# Mutations in a nanobody designed against a thioesterase

The target was a thioesterase from Pseudomonadota.

Target sequence: MGHMNVMYYINFFDQASCHALSACGYKWTEMGDQNMGFADVKHTVEYKGEQKVGSPIVVESCVTRRGRTSLTLKHRMTNAETGELAATMEVITIHFDLAARKPVPLREDTIELIDSLLVENPED

Starting nanobody, numbered sequentially along the chain: QVQLQESGGGSVQAGGSLTLSCAASGYTDSILNMGWFRQAPGKENEGVAAISSRFGTTTYADSVKGRFTISRDNAKDTVYLRMNSLKPEDTAIYYCASLNYGSPNPSIPDYWGQGTQVTVSS

Backbone model:
């Protein structure tokens, strides 16, 4: 009986965060070249139902808050065949200078885009 | 090619603590996440905890949540599993594992360490 394991869940949520950040103007390769990144400072995961390995999984993401250095993201993982909610994650992640090892402001050129994408009261 | 080397296993009495370490070497830039799995005698392999390389996101099996903590060093080449409030049921061989970029099946780790024994006695 092959159920999804901890590494399987984190892989989906990690990719979802990359997609959400890319939509906000933060492309993974560009950040790496500039020694910049995002680092999670808080996350809350709720497991709602076990899924078999190989189940078609969809993760829907939104940005719920923008701070000076931070974004709050919310991810919903569902089984695309059954519609069952598999898991949710709320994460606070900070824009981070990897060399200096400190938070830095979100880039000025991304603020208008991020604000246009905000979902202030996402449906659970 | 990634090599994973565990250390820190051993014997401890119930209620005690141990910290496992896993050092990754080789082509470590390809690692997407690292984690710990365990196998007790007569039982299937169980995922225990994982941490993402990109964001440091962590996940835990329900059986260890609140007792175990996964973390990593600043270079992201070493992960740790701090195990507190150990129970006899935690007795197992603990394996470090990594899931890497380009994996054909993301539900199966690409690389595994050799394992380290943890024994918790009453």
């Amino acid at each position: 009986m092959g159920h999804m394991n901890v590494m399987y869940y984190i892989n989906f949520f990690d990719q979802a965060s990359c997609h959400a950040l890319s939509a906000c103007g933060y492309k993974w390769t560009e950040m790496g070249d500039q020694n910049m990144g995002f680092a999670d400072v808080k996350h809350t995961v709720e497991y709602k139902g076990e899924q078999k390995v190989g189940s078609p999984i969809v993760v829907e993401s939104c940005v719920t808050r923008r701070g000076r250095t931070s974004l709050t993201l919310k991810h919903r993982m569902t089984n695309a065949e059954t519609g069952e909610l598999a898991a949710t994650m709320e994460v606070i992640t900070i824009h981070f200078d990897l060399a200096a090892r400190k938070p830095v402001p979100l880039r000025e050129d991304t603020i208008e885009l991020i604000d246009s994408l905000l979902v202030e009261n996402p449906e659970d | 090619q990634v090599q994973l080397q565990e250390s820190g296993g051993g014997s401890v009495q119930a209620g005690g603590s141990l910290t496992l370490s896993c050092a990754a070497s080789g082509y470590t830039d390809s690692i997407l996440n690292m984690g710990w799995f365990r196998q007790a005698p007569g039982k299937e392999n169980e995922g225990v905890a994982a941490i993402s390389s990109r964001f440091g996101t962590t996940t835990y099996a329900d059986s260890v949540k609140g007792r175990f903590t996964i973390s990593r060093d600043n270079a992201k080449d070493t992960v740790y599993l701090r195990m507190n409030s150990l129970k006899p049921e935690d007795t197992a061989i603990y394996y470090c594992a990594s899931l890497n970029y380009g994996s054909p099946n993301p539900s199966i780790p690409d690389y595994w360490g050799q394992g380290t024994q943890v024994t918790v006695s009453s």

All structures and binding outcomes below were computed, and none was measured.

## 1. N33G and R54E

In the starting design, the first baseline, Asn33 of CDR1 touched target Met7 and Ile10. Arg54 of CDR2 formed a salt bridge with target Asp14 and lay against Cys18 and Trp28. The variant came out far behind in the prediction and could not be placed reliably. Lost packing at 33, repulsion between Glu54 and Asp14, or both could have been responsible.

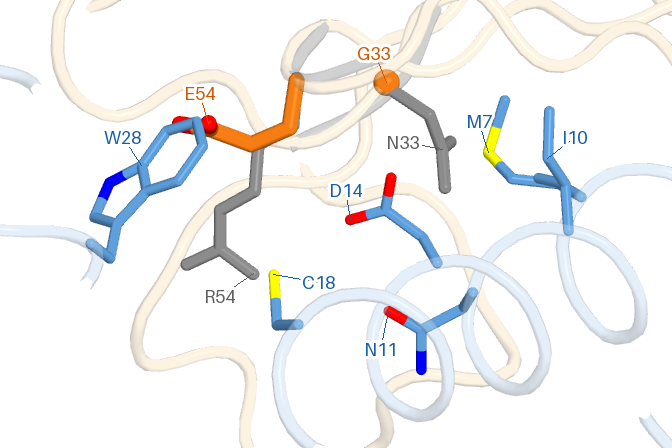
R54E and N33G overlaid on the baseline pose near target Met7, Ile10 and Asp14, with old side chains gray, new ones orange and target residues blue. In every panel, a dashed line is a polar contact in that particular model; the discussion ignores those that don't recur across predictions.

## 2. T57N

Thr57 of CDR2 hydrogen-bonded to target Asp40 and contacted Ile10, His43 and Met89. Predicted affinity decreased sharply, and the binding mode became uncertain. Asparagine, short and lacking threonine's methyl group, may have fitted this partly hydrophobic site poorly.

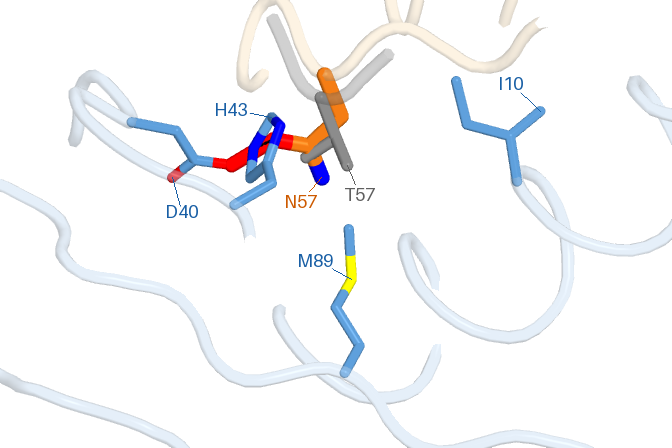
T57N beside target Ile10, Asp40, His43 and Met89.

## 3. T57R and T59F

Thr57 was replaced together with Thr59, which touched target Ile10 and hydrogen-bonded to the Val6 backbone. The pair was predicted to be harmless but no improvement, and the baseline stayed. Arg57 formed salt bridges with target Asp14 and Asp40 and hydrogen bonds with Ser17 and the Phe13 backbone. Phe59 lay against target Val6, Tyr9, Ile10, Phe13 and Val45. Losing the bond to Val6 and binder Arg54's salt bridge may have offset these gains.

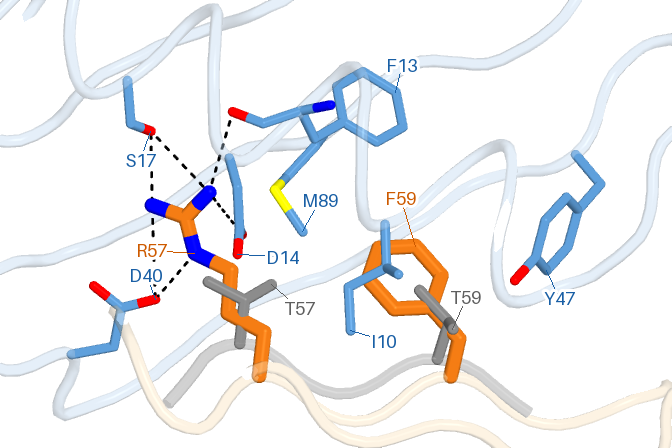
T57R and T59F among target Ile10, Phe13, Asp14 and Asp40.

## 4. G35T and F55I

Gly35 of CDR1 only grazed target Met7. Phe55 of CDR2 sat among target Asp14, Ser17, Cys18, Leu21, Trp28 and Phe38, with a backbone hydrogen bond to Asp40. The variant scored below the baseline in the prediction, without a dependable pose. Isoleucine may have filled the ring's pocket poorly, or Thr35 may have lacked room.

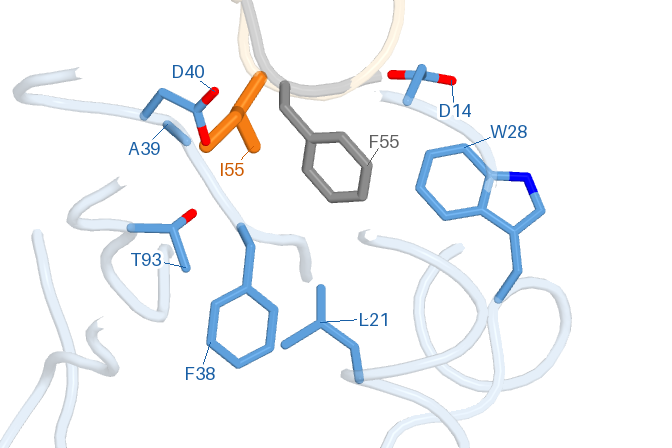
F55I overlaid on the baseline pose near target Leu21, Trp28 and Phe38.

## 5. F55Q and T58N

Besides the pocket-filling Phe55, this variant changed Thr58 of CDR2, which hydrogen-bonded to target His43. The predicted effect was negative, and no clear pose emerged. Polar glutamine was a plausible mismatch for the largely hydrophobic pocket, although Asn58 could have contributed.

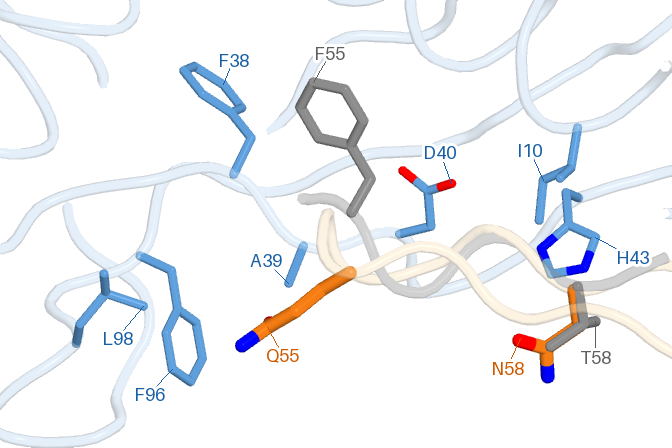
F55Q and T58N overlaid on the baseline pose near target Phe38, Asp40 and His43.

## 6. A50V and I51H

In CDR2, Ala50 rested on target Val6, Met7 and Ile10, while Ile51 merely brushed Ile10. The mutations were predicted to be harmful and left the placement unresolved. Valine may have crowded the target helix, or histidine may have disturbed the nanobody's own packing.

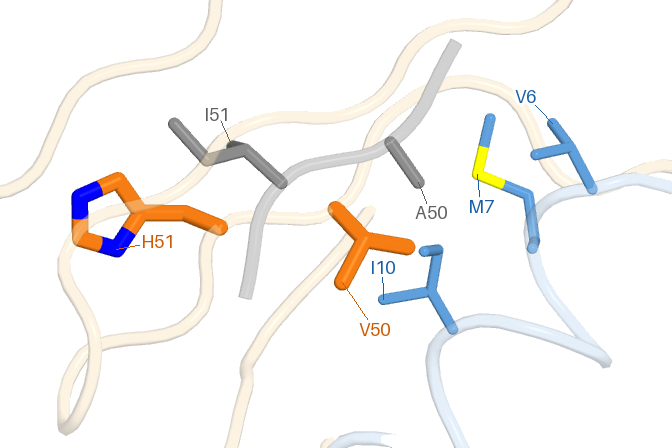
A50V and I51H near target Val6, Met7 and Ile10.

## 7. N33W

Asn33, which contacted target Met7 and Ile10, became tryptophan. The variant scored far below the baseline in the prediction and had no reliable pose. The indole ring was probably too large for the space against the helix.

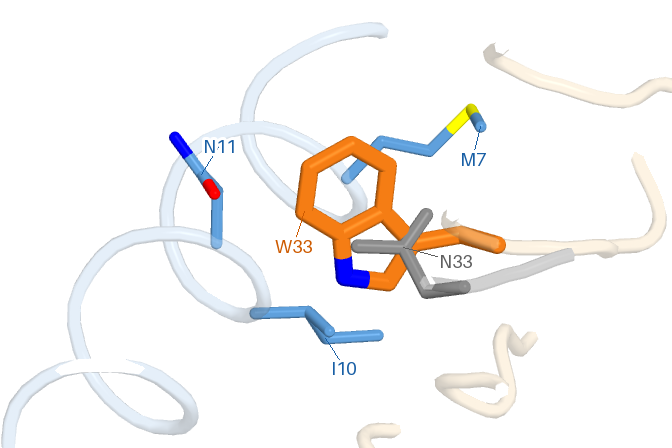
N33W beside target Met7, Ile10 and Asn11.

## 8. G56R

Gly56 of CDR2 had only marginal contact with target His43. Arginine there was predicted to be very harmful, and the complex could not be modelled with confidence. The contacts did not explain this, but the loop may have needed a backbone shape that glycine adopts easily.

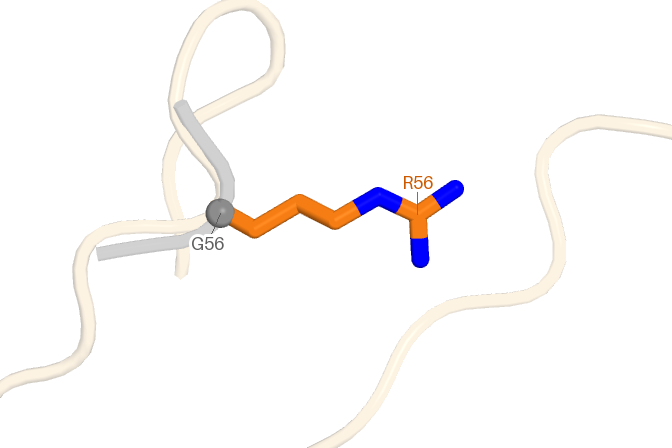
G56R, with no target residue close enough to be drawn.

## 9. G35F

Gly35, at the fringe of target Met7, became phenylalanine. Predicted affinity decreased, and the pose was uncertain. Together with the earlier threonine variant, this suggested little room for a side chain.

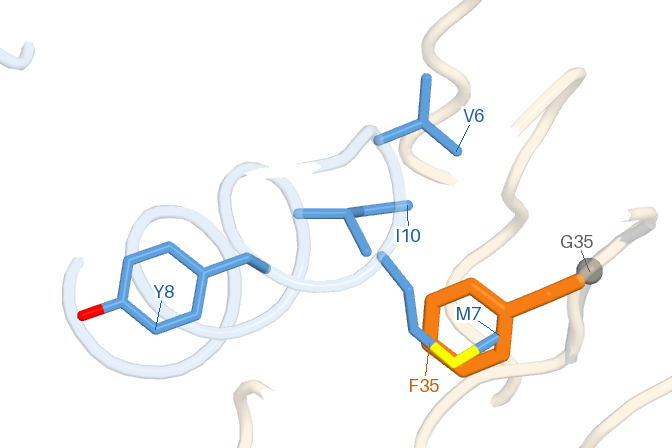
G35F overlaid on the baseline pose near target Val6, Met7, Tyr8 and Ile10.

## 10. S107G

Ser107 of CDR3 touched target Tyr8 and Val53, and its backbone hydrogen-bonded to Asn5. The variant came out ahead in the prediction and became the baseline. Gly107 kept the hydrogen bond but gave up the packing, and binder Leu99 loosened from target Asn11. Meanwhile, binder Thr59 reached target Tyr9, and binder Lys65 bonded to the target's Val45 backbone. Removing the side chain may have let the nanobody settle more favorably.

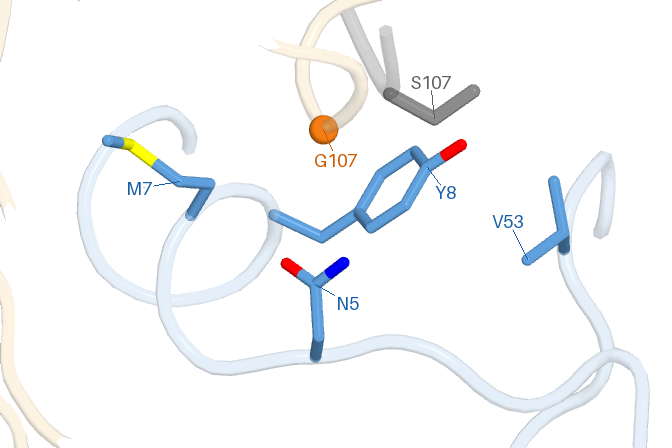
S107G near target Asn5, Tyr8 and Val53.

## 11. M34I and T58N

Met34 of CDR1 scarcely reached target Met7, whereas Thr58 lay against target His43 and hydrogen-bonded to it. Predicted affinity decreased greatly. The pose shifted, and neither new residue held a consistent target contact. Loss of the His43 bond was a possible cause, but Ile34 could also have altered the nanobody's core.

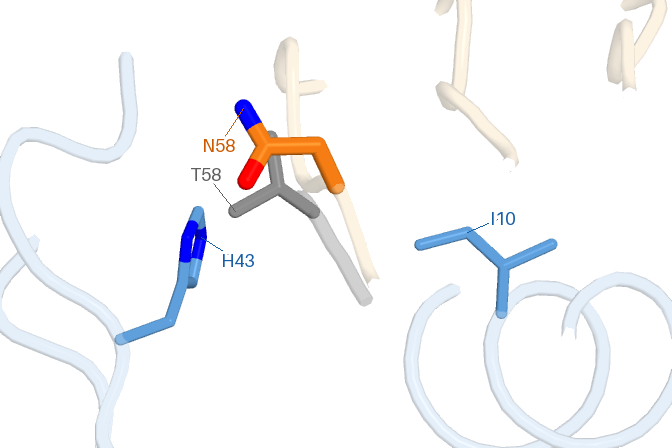
T58N near target Ile10 and His43.

## 12. S52N

Ser52 of CDR2 contacted target Ile10 and hydrogen-bonded to Asp14. The predicted effect was strongly negative, with no trustworthy pose. The larger amide probably could not reproduce the hydroxyl's bond in the same space.

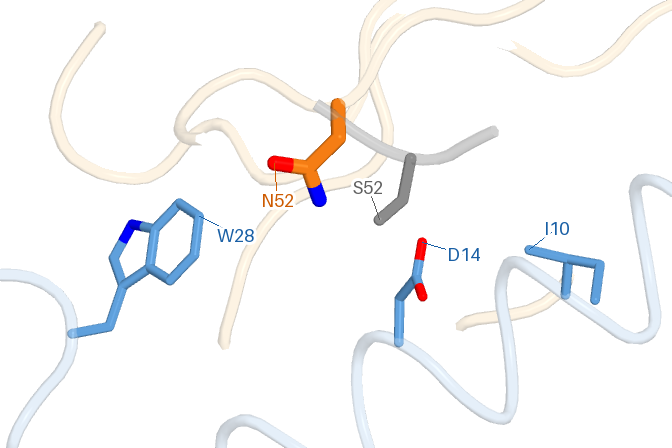
S52N near target Ile10, Asp14 and Trp28.

## 13. R54I

Arg54 paired with target Asp14, touched Cys18 and Trp28, and in this baseline also hydrogen-bonded to Gln15. The variant came out far behind in the prediction, its placement unclear. Isoleucine offered neither charge nor a long, flexible chain, and either loss may have mattered.

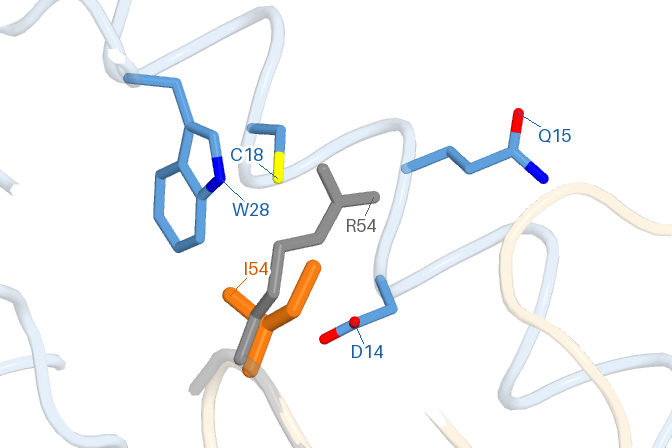
R54I among target Asp14, Gln15, Cys18 and Trp28.

## 14. L99F and P109R

In CDR3, Leu99 lightly touched target Met7 and Asn11, and Pro109 rested on Met7. The pair was predicted to be very harmful, and no convincing pose was found. Added bulk near Met7 or loss of proline's rigidity could have disrupted the loop.

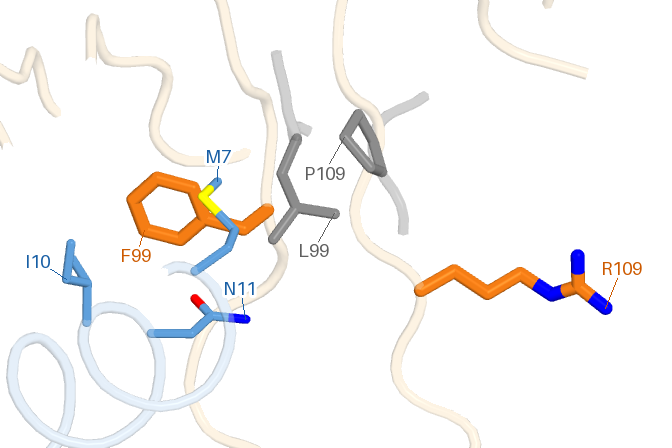
L99F and P109R near target Met7, Ile10 and Asn11.

## 15. G107T

Gly107, whose backbone hydrogen-bonded to target Asn5, became threonine. This scored below the baseline in the prediction. Thr107 kept the bond and restored packing on target Tyr8 and Val53, but binder Thr59 and Lys65 lost the contacts gained with glycine. As with serine, a side chain here seemed to cost better contacts elsewhere.

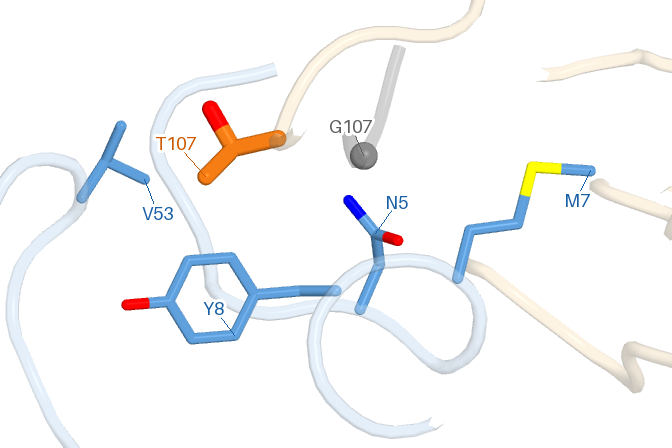
G107T near target Asn5, Tyr8 and Val53.

## 16. T59L and L99Q

Thr59 hydrogen-bonded to the target's Val6 backbone and touched Tyr9 and Ile10, while Leu99 only skimmed target Met7 and Asn11. Predicted affinity increased, and both mutations entered the baseline. Leu59 traded the hydrogen bond for packing that extended to target Val45, and Gln99 hydrogen-bonded to target Asn11, although binder Gly107 lost its bond to Asn5. Each new side chain appeared to match its surroundings, nonpolar at 59 and polar at 99, but their contributions could not be separated.

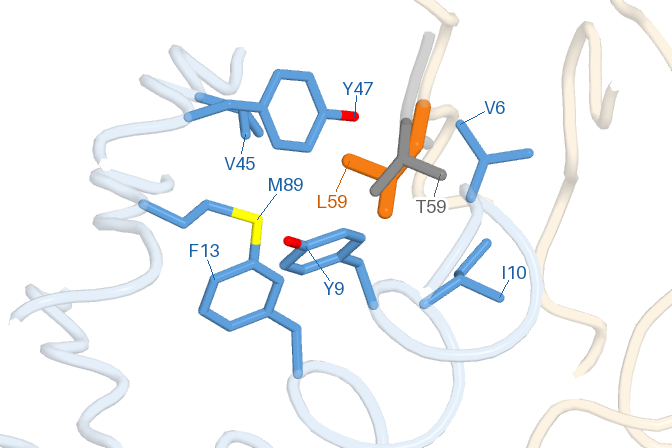
T59L near target Val6, Tyr9, Ile10 and Val45.

## 17. R54M and F55Y

Arg54 still bonded to target Asp14 and Gln15, and Phe55 occupied the pocket lined by target Leu21, Trp28 and Phe38. The variant came out behind in the prediction. Met54 kept the packing on Cys18 and Trp28 but lost both polar bonds, while Tyr55 retained the ring's contacts except with Asp14. The missing charge was a likely cause, though burying tyrosine's hydroxyl may also have been costly.

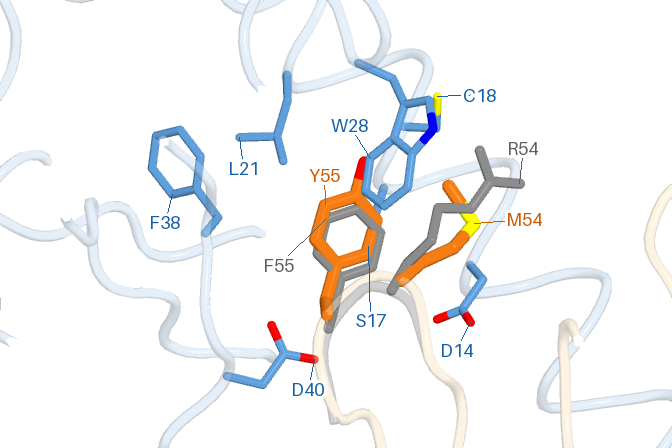
F55Y and R54M among target Asp14, Cys18, Leu21, Trp28 and Phe38.

## 18. T57R and P106G

Thr57 hydrogen-bonded to target Asp40 and touched His43 and Met89, while Pro106 of CDR3 sat at the edge of target Tyr8 and Asn11. The pair was predicted to be helpful and was kept. Arg57 bridged target Asp14 and Asp40, hydrogen-bonded to Ser17 and packed against Ile10, His43 and Met89. Binder Arg54 again lost its salt bridge, but binder Leu32 gained target Asp14, Gln15 and Trp28. Gly106 made little contact itself and may have relaxed CDR3. Because T57R had been neutral alongside T59F in an earlier baseline, the gain could not be assigned to arginine alone.

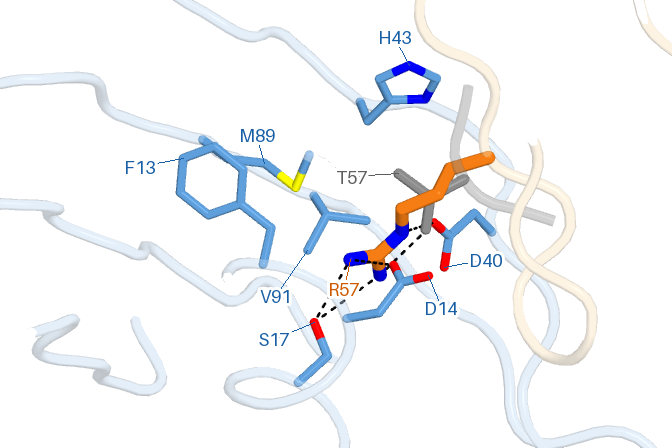
T57R among target Asp14, Ser17, Asp40, His43 and Met89.

## What the predictions favored

The best design carried T57R, T59L, L99Q, P106G and S107G. It came out far ahead of the start in the prediction, with a confidently modelled interface.

Final sequence: QVQLQESGGGSVQAGGSLTLSCAASGYTDSILNMGWFRQAPGKENEGVAAISSRFGRTLYADSVKGRFTISRDNAKDTVYLRMNSLKPEDTAIYYCASQNYGSPNGGIPDYWGQGTQVTVSS

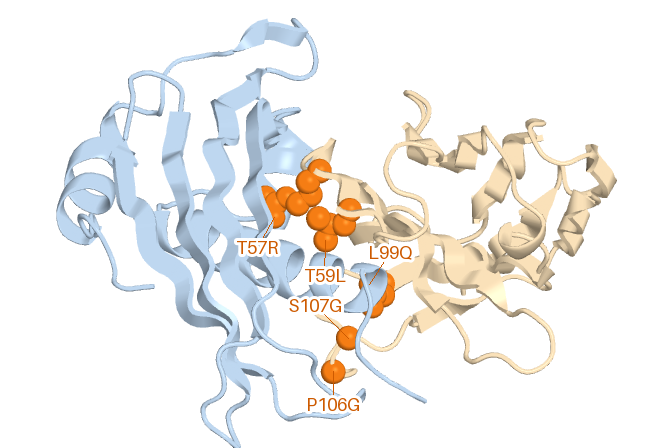
The final complex, with the target pale blue, the binder pale orange and side chains that differ from the start as orange spheres.

CDR2 carried much of the interface. The predictions favored Phe55 in the target's hydrophobic pocket around Leu21 and Phe38, and a positive charge near target Asp14, finally supplied by Arg57, which also reached Asp40. Binder Arg54 remained against target Trp28, and no variant replacing it kept pace. Small hydroxyl residues suited binder positions 52 and 58, bonding to target Asp14 and His43, respectively.

Along the target helix from Val6 to Asn11, the favored arrangement had binder Phe37 and a compact Ala50 for packing, a nonpolar Leu59 reaching toward Val45, and the amides of Asn33 and Gln99 at Asn11. In the final model, CDR3 also met target Gln15 through its backbone and Cys18 and Trp28 through Tyr101.

Single mutations argued against tryptophan at binder position 33, asparagine at 52 or 57, and isoleucine at 54, and for glycine at 35, 56 and 107. Predictions for the other rejected substitutions, including all those at 55 and 58, rested on paired mutations and were less conclusive.